# Mutating a nanobody against a DUF3846 domain protein

The starting design is a 116-residue nanobody, and its target is a DUF3846 domain-containing protein from Hyphomicrobiales.

Target sequence: MMPGTMIFIDTDGHRDERTLKAAPKLEELQKMVGGYIQLVPLFSRVAHSSGMQKCVVLCNEDGKNLNMPLNREATRLWQLSAGKAPIQDVLVGPIVILFGDPSFMEAL

Starting nanobody: QVQLVESGGGLVQPRGSLRLSCAASGFSNNALYMSWYRQAPGKEREMVSTIYIRSGSTNYSDSVKGRFTISRDNAKNTVYLHMNSLKPEDTAVYYCNARYLGHEPWGQGTQVTVSS

In silico complex, binder last:
Amino acid sequence: MMPGTMIFIDTDGHRDERTLKAAPKLEELQKMVGGYIQLVPLFSRVAHSSGMQKCVVLCNEDGKNLNMPLNREATRLWQLSAGKAPIQDVLVGPIVILFGDPSFMEAL
Amino acid sequence: QVQLVESGGGLVQPRGSLRLSCAASGFSNNALYMSWYRQAPGKEREMVSTIYIRSGSTNYSDSVKGRFTISRDNAKNTVYLHMNSLKPEDTAVYYCNARYLGHEPWGQGTQVTVSS
Repeated sequence: MMPGTMIFIDTDGHRDERTLKAAPKLEELQKMVGGYIQLVPLFSRVAHSSGMQKCVVLCNEDGKNLNMPLNREATRLWQLSAGKAPIQDVLVGPIVILFGDPSFMEAL
Repeated sequence: QVQLVESGGGLVQPRGSLRLSCAASGFSNNALYMSWYRQAPGKEREMVSTIYIRSGSTNYSDSVKGRFTISRDNAKNTVYLHMNSLKPEDTAVYYCNARYLGHEPWGQGTQVTVSS
């Protein structure tokens, strides 16, 4: 079994990390972000206690239209992942970070 | 793992028509979007058309607008590329691509040749 990691970061500073044995279903991810999912561009790496991880990051595709609050921590992490080019945008609402072995990622 | 299989390529005369198919099989999650790309000899692979699975929104490169139509089967991860008014410059290997949450598989490609 190839495990994966899911990190949830909410706008109020709440953070939750889970080790997963199987890829989560799309419905679960939609509930976590509060709507339909958008992949966050240029957010492909995250620092973790297990090292730098190649990841995908999900947010609510309608978050700004829904006036969701700024997610300061997610926005900071996004800028760090983008490296030298500053991100000229912000993330709003809760986000989900997913990473894991190739078999986990291929099941997403 | 997801597998993409293209079909429908072949030899066609100018101003002819052709329909390509791309079937996705494997895991139960749907792709976020599926695309057709093409690569002519000696050129870079280029995007042709994309369809977003949930919304049905479509995009086309300028070189194919008005001539090609991307569509999908609502019941499954299968997309089609309807190519009309074909020109010799459309000659290329056509590749199917899909974006899943954690990976982005490619098909093996299908050859389209538009003879002069």

All structures and outcomes here come from computation and have not been tested experimentally. Numbering is sequential along each chain, with no antibody scheme applied.

The binder uses all three CDR loops. In CDR1, Leu32 rests on the target's Leu39. In CDR2, Arg54 lies against the target's Tyr36 and forms a salt bridge with its Glu61. In CDR3, Arg99 leans on target Leu39, while Leu101 sits among target Leu26, Leu58 and Leu108 and hydrogen-bonds to Leu108, backbone to backbone. The binder's His103 touches target Glu106 and bonds to its backbone.

## Y100K

With Y100K, predicted affinity worsens relative to the starting design. Tyr100, in CDR3, only grazes the target's Leu39 and Leu108, yet the mutant cannot be placed with confidence. Such light contact does not explain the loss; the ring may support the loop's shape.

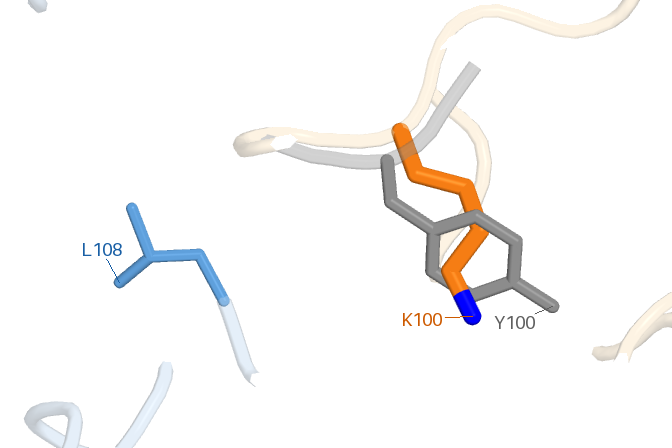
Y100K near target Leu108, with the old side chain gray, the new one orange and target residues blue. Here and below, any dashes link polar atoms that lie close in one sampled model; the text follows the consensus of the predictions, so the two can differ.

## R54Q

Introduced into CDR2, R54Q is a large improvement for predicted binding. The salt bridge to target Glu61 goes, but contact with Tyr36 stays. Gln54 also packs against the target's Ile37 and hydrogen-bonds to its Gln30 and the Ile37 backbone, while its own backbone bonds to Tyr36. The binder's Ser55 settles on Tyr36 too. An amide can both donate and accept hydrogen bonds, which probably suits this site. The mutant becomes the running best.

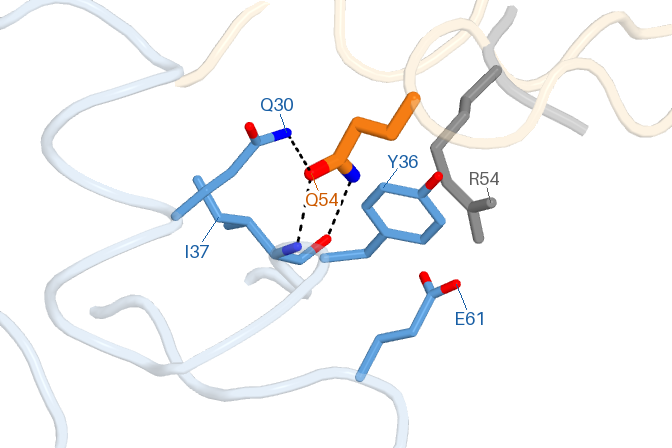
R54Q with target Gln30, Tyr36, Ile37 and Glu61.

## Q54Y

Q54Y hurts predicted binding badly. No reliable pose emerges, so we can only infer that a bulky ring cannot reproduce glutamine's hydrogen bonds around target Gln30, Tyr36 and Ile37. Gln54 stays.

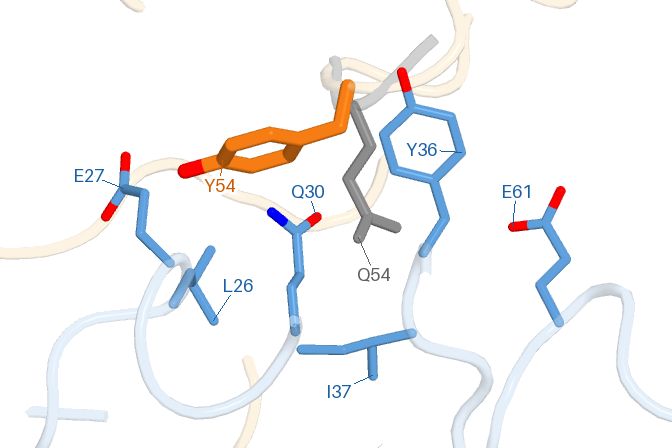
Q54Y among target Leu26, Gln30, Tyr36 and Ile37.

## N29W, L32F and H103Q

With N29W, L32F and H103Q in place, the binder is predicted to fall far short of the running best. There, Asn29 in CDR1 bonds to the target backbone at Pro24 and Leu26, Leu32 nestles against target Leu26, Ile37 and Leu39, and His103 holds target Glu106. The mutant's placement is uncertain. Larger rings may crowd CDR1, but no mutation can be blamed individually.

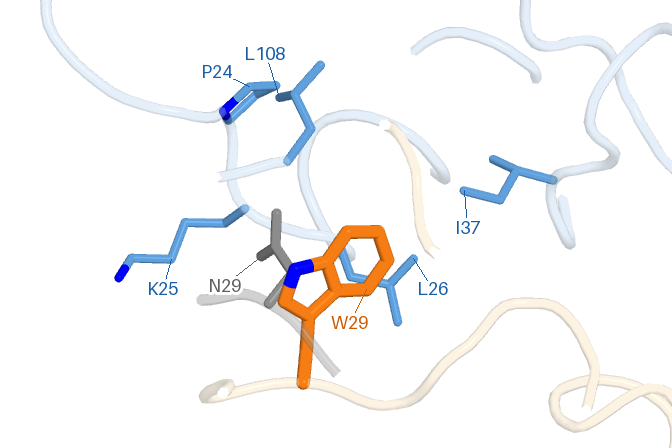
N29W near target Pro24, Lys25 and Leu26.

## N30Y

For N30Y, modelled affinity is about level. In CDR1, Asn30 only brushes target Leu26, whereas Tyr30 lies against Lys25 and Leu26, and the binder's Gln54 also reaches Leu26. However, neighboring Asn29 loses its hold on those same target residues. This looks like an even trade, and the running best is unchanged.

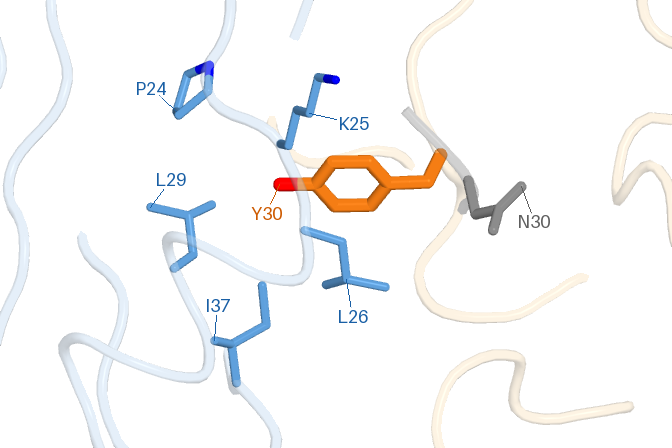
N30Y beside target Pro24, Lys25 and Leu26.

## L32H

L32H is a large setback for predicted binding. His32 still meets target Ile37 and Leu39, but not Leu26. The binder's Gln54 shifts from Ile37 to Leu26, Asn29 lets go of Leu26, and Leu101 picks up Ile37 and Leu39. A polar ring is probably a poor partner for this greasy patch, so touching a surface need not mean suiting it.

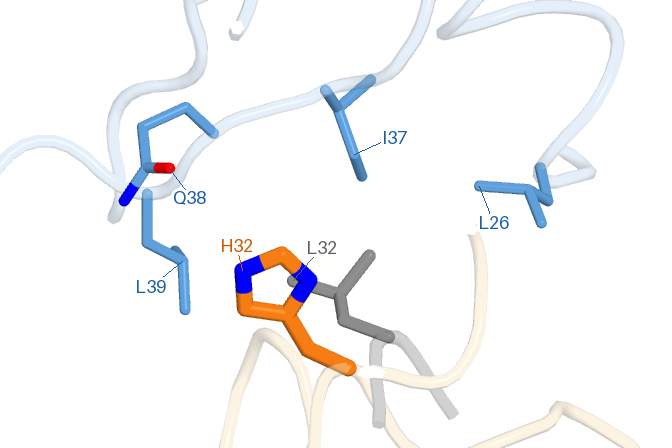
L32H facing target Leu26, Ile37 and Leu39.

## N30Y, Y52K and G102A

Together, N30Y, Y52K and G102A help predicted binding. Tyr30 now bonds to the backbone of target Pro24, as Asn29 gives up its nearby contacts. In CDR2, Tyr52 has no steady partner, but Lys52 forms a salt bridge with target Glu61. In CDR3, Gly102 only skims the target, whereas Ala102 packs against its Leu108 and adds a backbone hydrogen bond there.

N30Y alone was neutral, which points toward the other mutations or the combination, though neither is isolated. All three carry forward in the new running best.

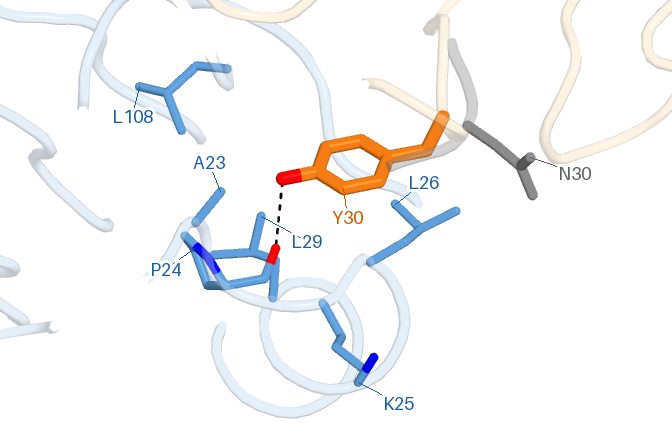
N30Y in this mutant, near target Pro24, Lys25 and Leu26.

## N29E, Y100K and L101I

Carrying N29E, Y100K and L101I, the binder is predicted to underperform the running best. Glu29 skims target Lys25 and Leu26, where Asn29 no longer has steady contact, and Lys100 lies against target Leu108. Ile101 keeps leucine's contacts and adds target Ile37 and Val56. Yet Lys52 loses its salt bridge, and Leu32 and Arg99 leave target Leu39. Those losses may outweigh the gains, and Y100K was already unfavorable alone.

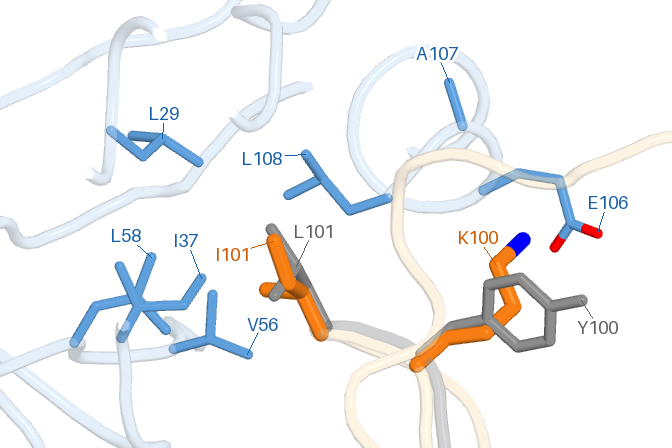
L101I and Y100K near target Ile37, Val56, Leu58 and Leu108.

## Y30Q, L32F and Q54L

After Y30Q, L32F and Q54L, predicted affinity drops sharply. The mutant has no dependable pose. Leucine at 54 cannot make glutamine's side-chain hydrogen bonds, a plausible cause, but the mutations also disturb the binder's contacts with target Pro24, Ile37 and Leu39.

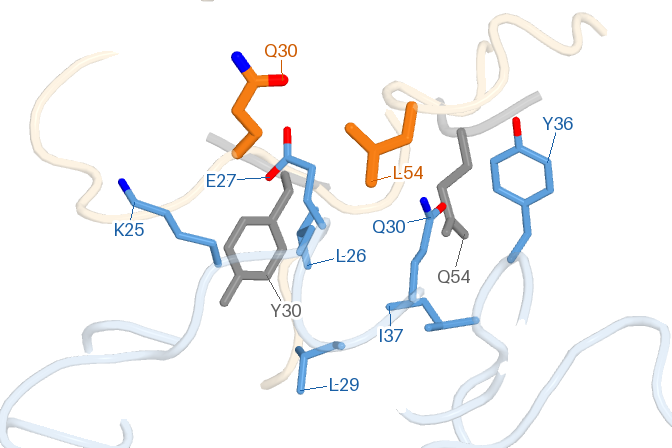
Q54L and Y30Q near target Leu26, Gln30, Tyr36 and Ile37.

## S28L, Y30K and L101V

The combination of S28L, Y30K and L101V is a major setback for modelled binding. Position 28 in CDR1 has no steady target contact before or after. Lys30 loses tyrosine's bond to target Pro24 and only grazes Leu26. Val101 keeps its partners, target Leu58 and Leu108, but Ala102 loses its backbone bond to Leu108. The shorter valine may seat CDR3 less well, though its share is unknown.

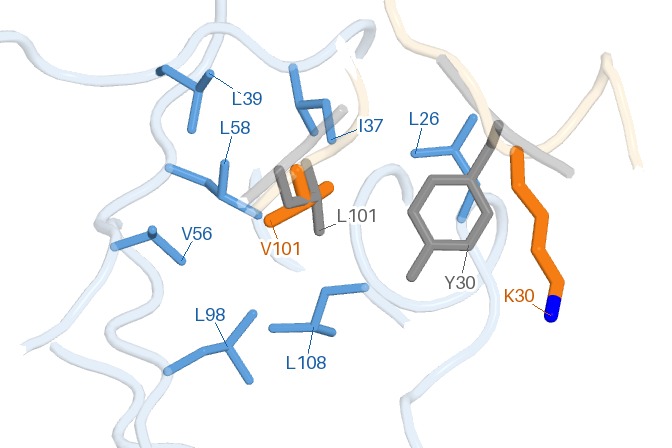
L101V and Y30K with target Leu26, Leu58 and Leu108.

## L32S, S55L and A102V

L32S, S55L and A102V together do great harm to predicted binding. With no convincing placement, the reasons are conjecture. Serine removes most of the hydrophobic side chain facing target Ile37 and Leu39, while leucine and valine add bulk where small residues meet target Tyr36 and Leu108.

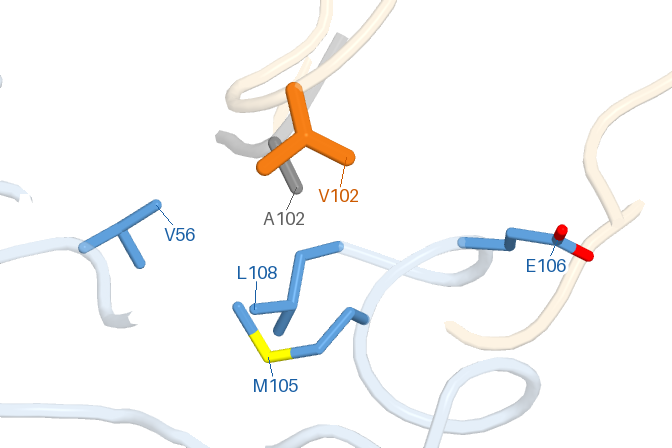
A102V beside target Val56, Met105, Glu106 and Leu108.

## R99W

With R99W in CDR3, the binder is expected to trail the running best. Arg99 rests on target Leu39, which Trp99 hardly reaches. Arginine's flexible hydrocarbon stem can probably lie along a leucine in a way the rigid indole cannot, even though tryptophan is more hydrophobic.

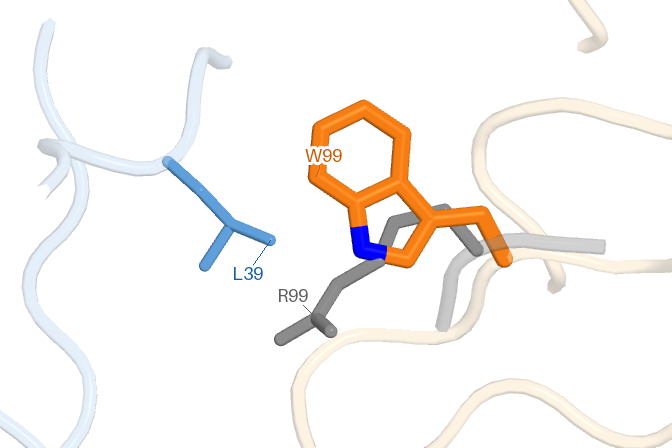
R99W next to target Leu39.

## S28T, K52R and L101G

For S28T, K52R and L101G, computed affinity falls steeply. Thr28 brushes the target's end, and Asn29 regains its bond to target Pro24. Arg52 preserves the salt bridge to target Glu61. Gly101 keeps the backbone bond to target Leu108 but has no side chain to pack against Leu58 or Leu108, and Ala102 loses its packing too. That emptied hydrophobic site is the likeliest cause, although L101G is not tested alone.

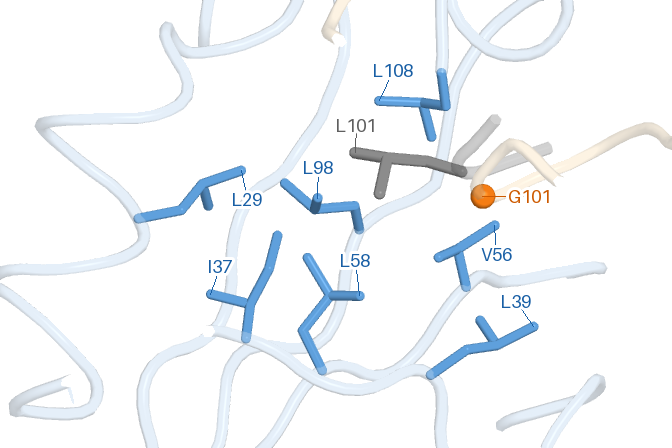
L101G facing target Val56, Leu58, Leu98 and Leu108.

## S55W

S55W, in CDR2, is a setback for predicted binding. Like serine, Trp55 touches target Tyr36, and it adds packing and a hydrogen bond with Glu61. The contacts do not explain this outcome; the large ring may carry a cost in fit that they do not reveal.

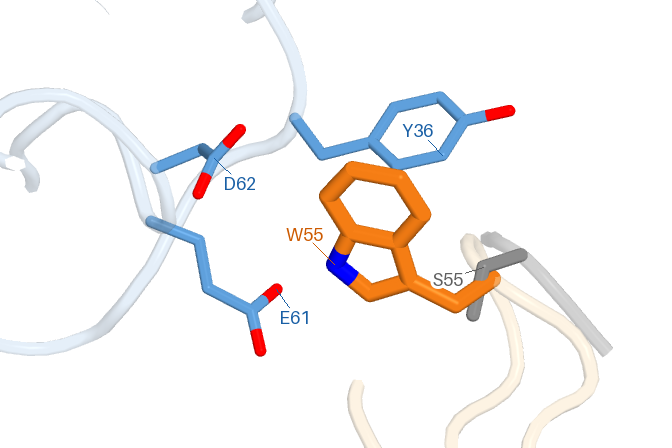
S55W near target Tyr36, Glu61 and Asp62.

## L32R, Q54I and A102N

Predicted binding suffers heavily under L32R, Q54I and A102N. The mutant cannot be positioned reliably. Arginine brings charge to target Ile37 and Leu39, isoleucine removes the amide that bonds to target Gln30, and asparagine puts a polar group by target Leu108. Any of these mismatches could contribute.

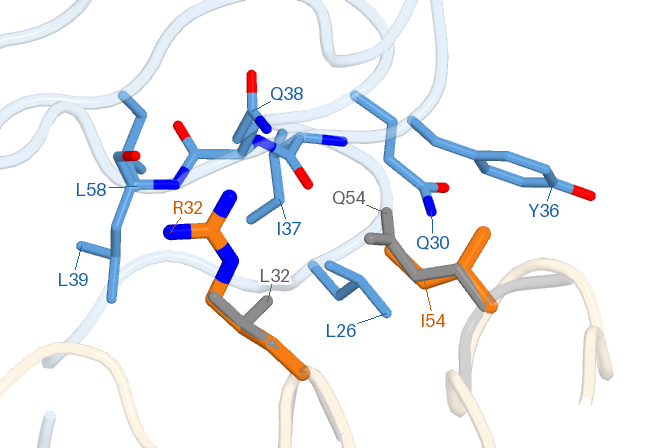
Q54I and L32R, laid onto the earlier design's pose, near target Gln30, Tyr36, Ile37 and Leu39.

## Y30G, Q54R and L101I

With Y30G, Q54R and L101I, the binder is predicted to lag far behind the running best. Gly30 loses the bond to target Pro24. Arg54 keeps touching target Tyr36 and forms a salt bridge with Glu27, but forfeits glutamine's hydrogen bonds. Ile101 adds target Leu26 and Val56, while Ala102 loses its backbone bond to Leu108. Given the earlier effect of R54Q alone, restoring arginine probably accounts for part of the drop.

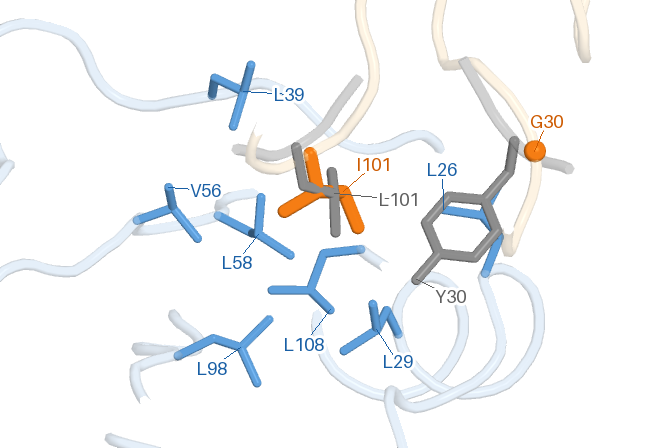
L101I and Y30G with target Leu26, Val56, Leu58 and Leu108.

## The final design

The overall best carries N30Y, Y52K, R54Q and G102A. It is predicted to bind far better than the start, with moderate confidence in the modelled interface.

Final nanobody: QVQLVESGGGLVQPRGSLRLSCAASGFSNYALYMSWYRQAPGKEREMVSTIKIQSGSTNYSDSVKGRFTISRDNAKNTVYLHMNSLKPEDTAVYYCNARYLAHEPWGQGTQVTVSS

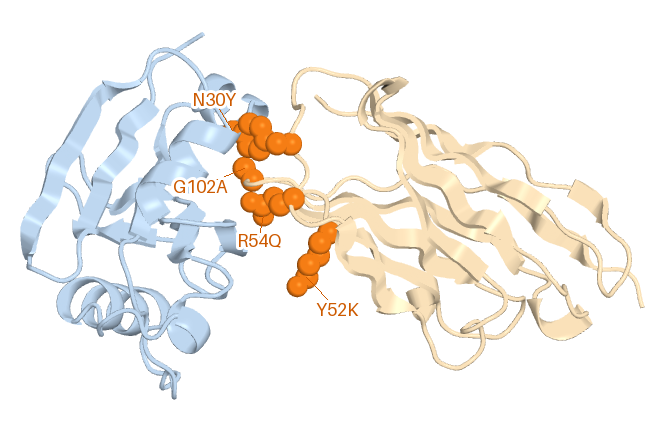
The final complex, with the target pale blue, the binder pale orange and side chains that differ from the start as orange spheres.

## What this target wants

The predictions most clearly favor glutamine at binder position 54, hydrogen-bonding among target Gln30, Tyr36 and Ile37. Arginine and tyrosine each do much worse there.

They also favor aliphatic packing: Leu32 against target Ile37 and Leu39, the stem of Arg99 on Leu39, and Leu101 against Leu58 and Leu108. Binder positions 101 and 102 grip target Leu108 through their backbones. Alanine at 102, a positive Lys52 opposite target Glu61, and Tyr30 near target Pro24 are favored as a group. The case for Leu101 likewise rests on combined mutations.

The predictions argue against histidine at 32, tryptophan at 55 or 99, and lysine in place of Tyr100. Extra contacts alone are a poor guide: what the predictions reward is a side chain whose size and polarity match its patch of the target.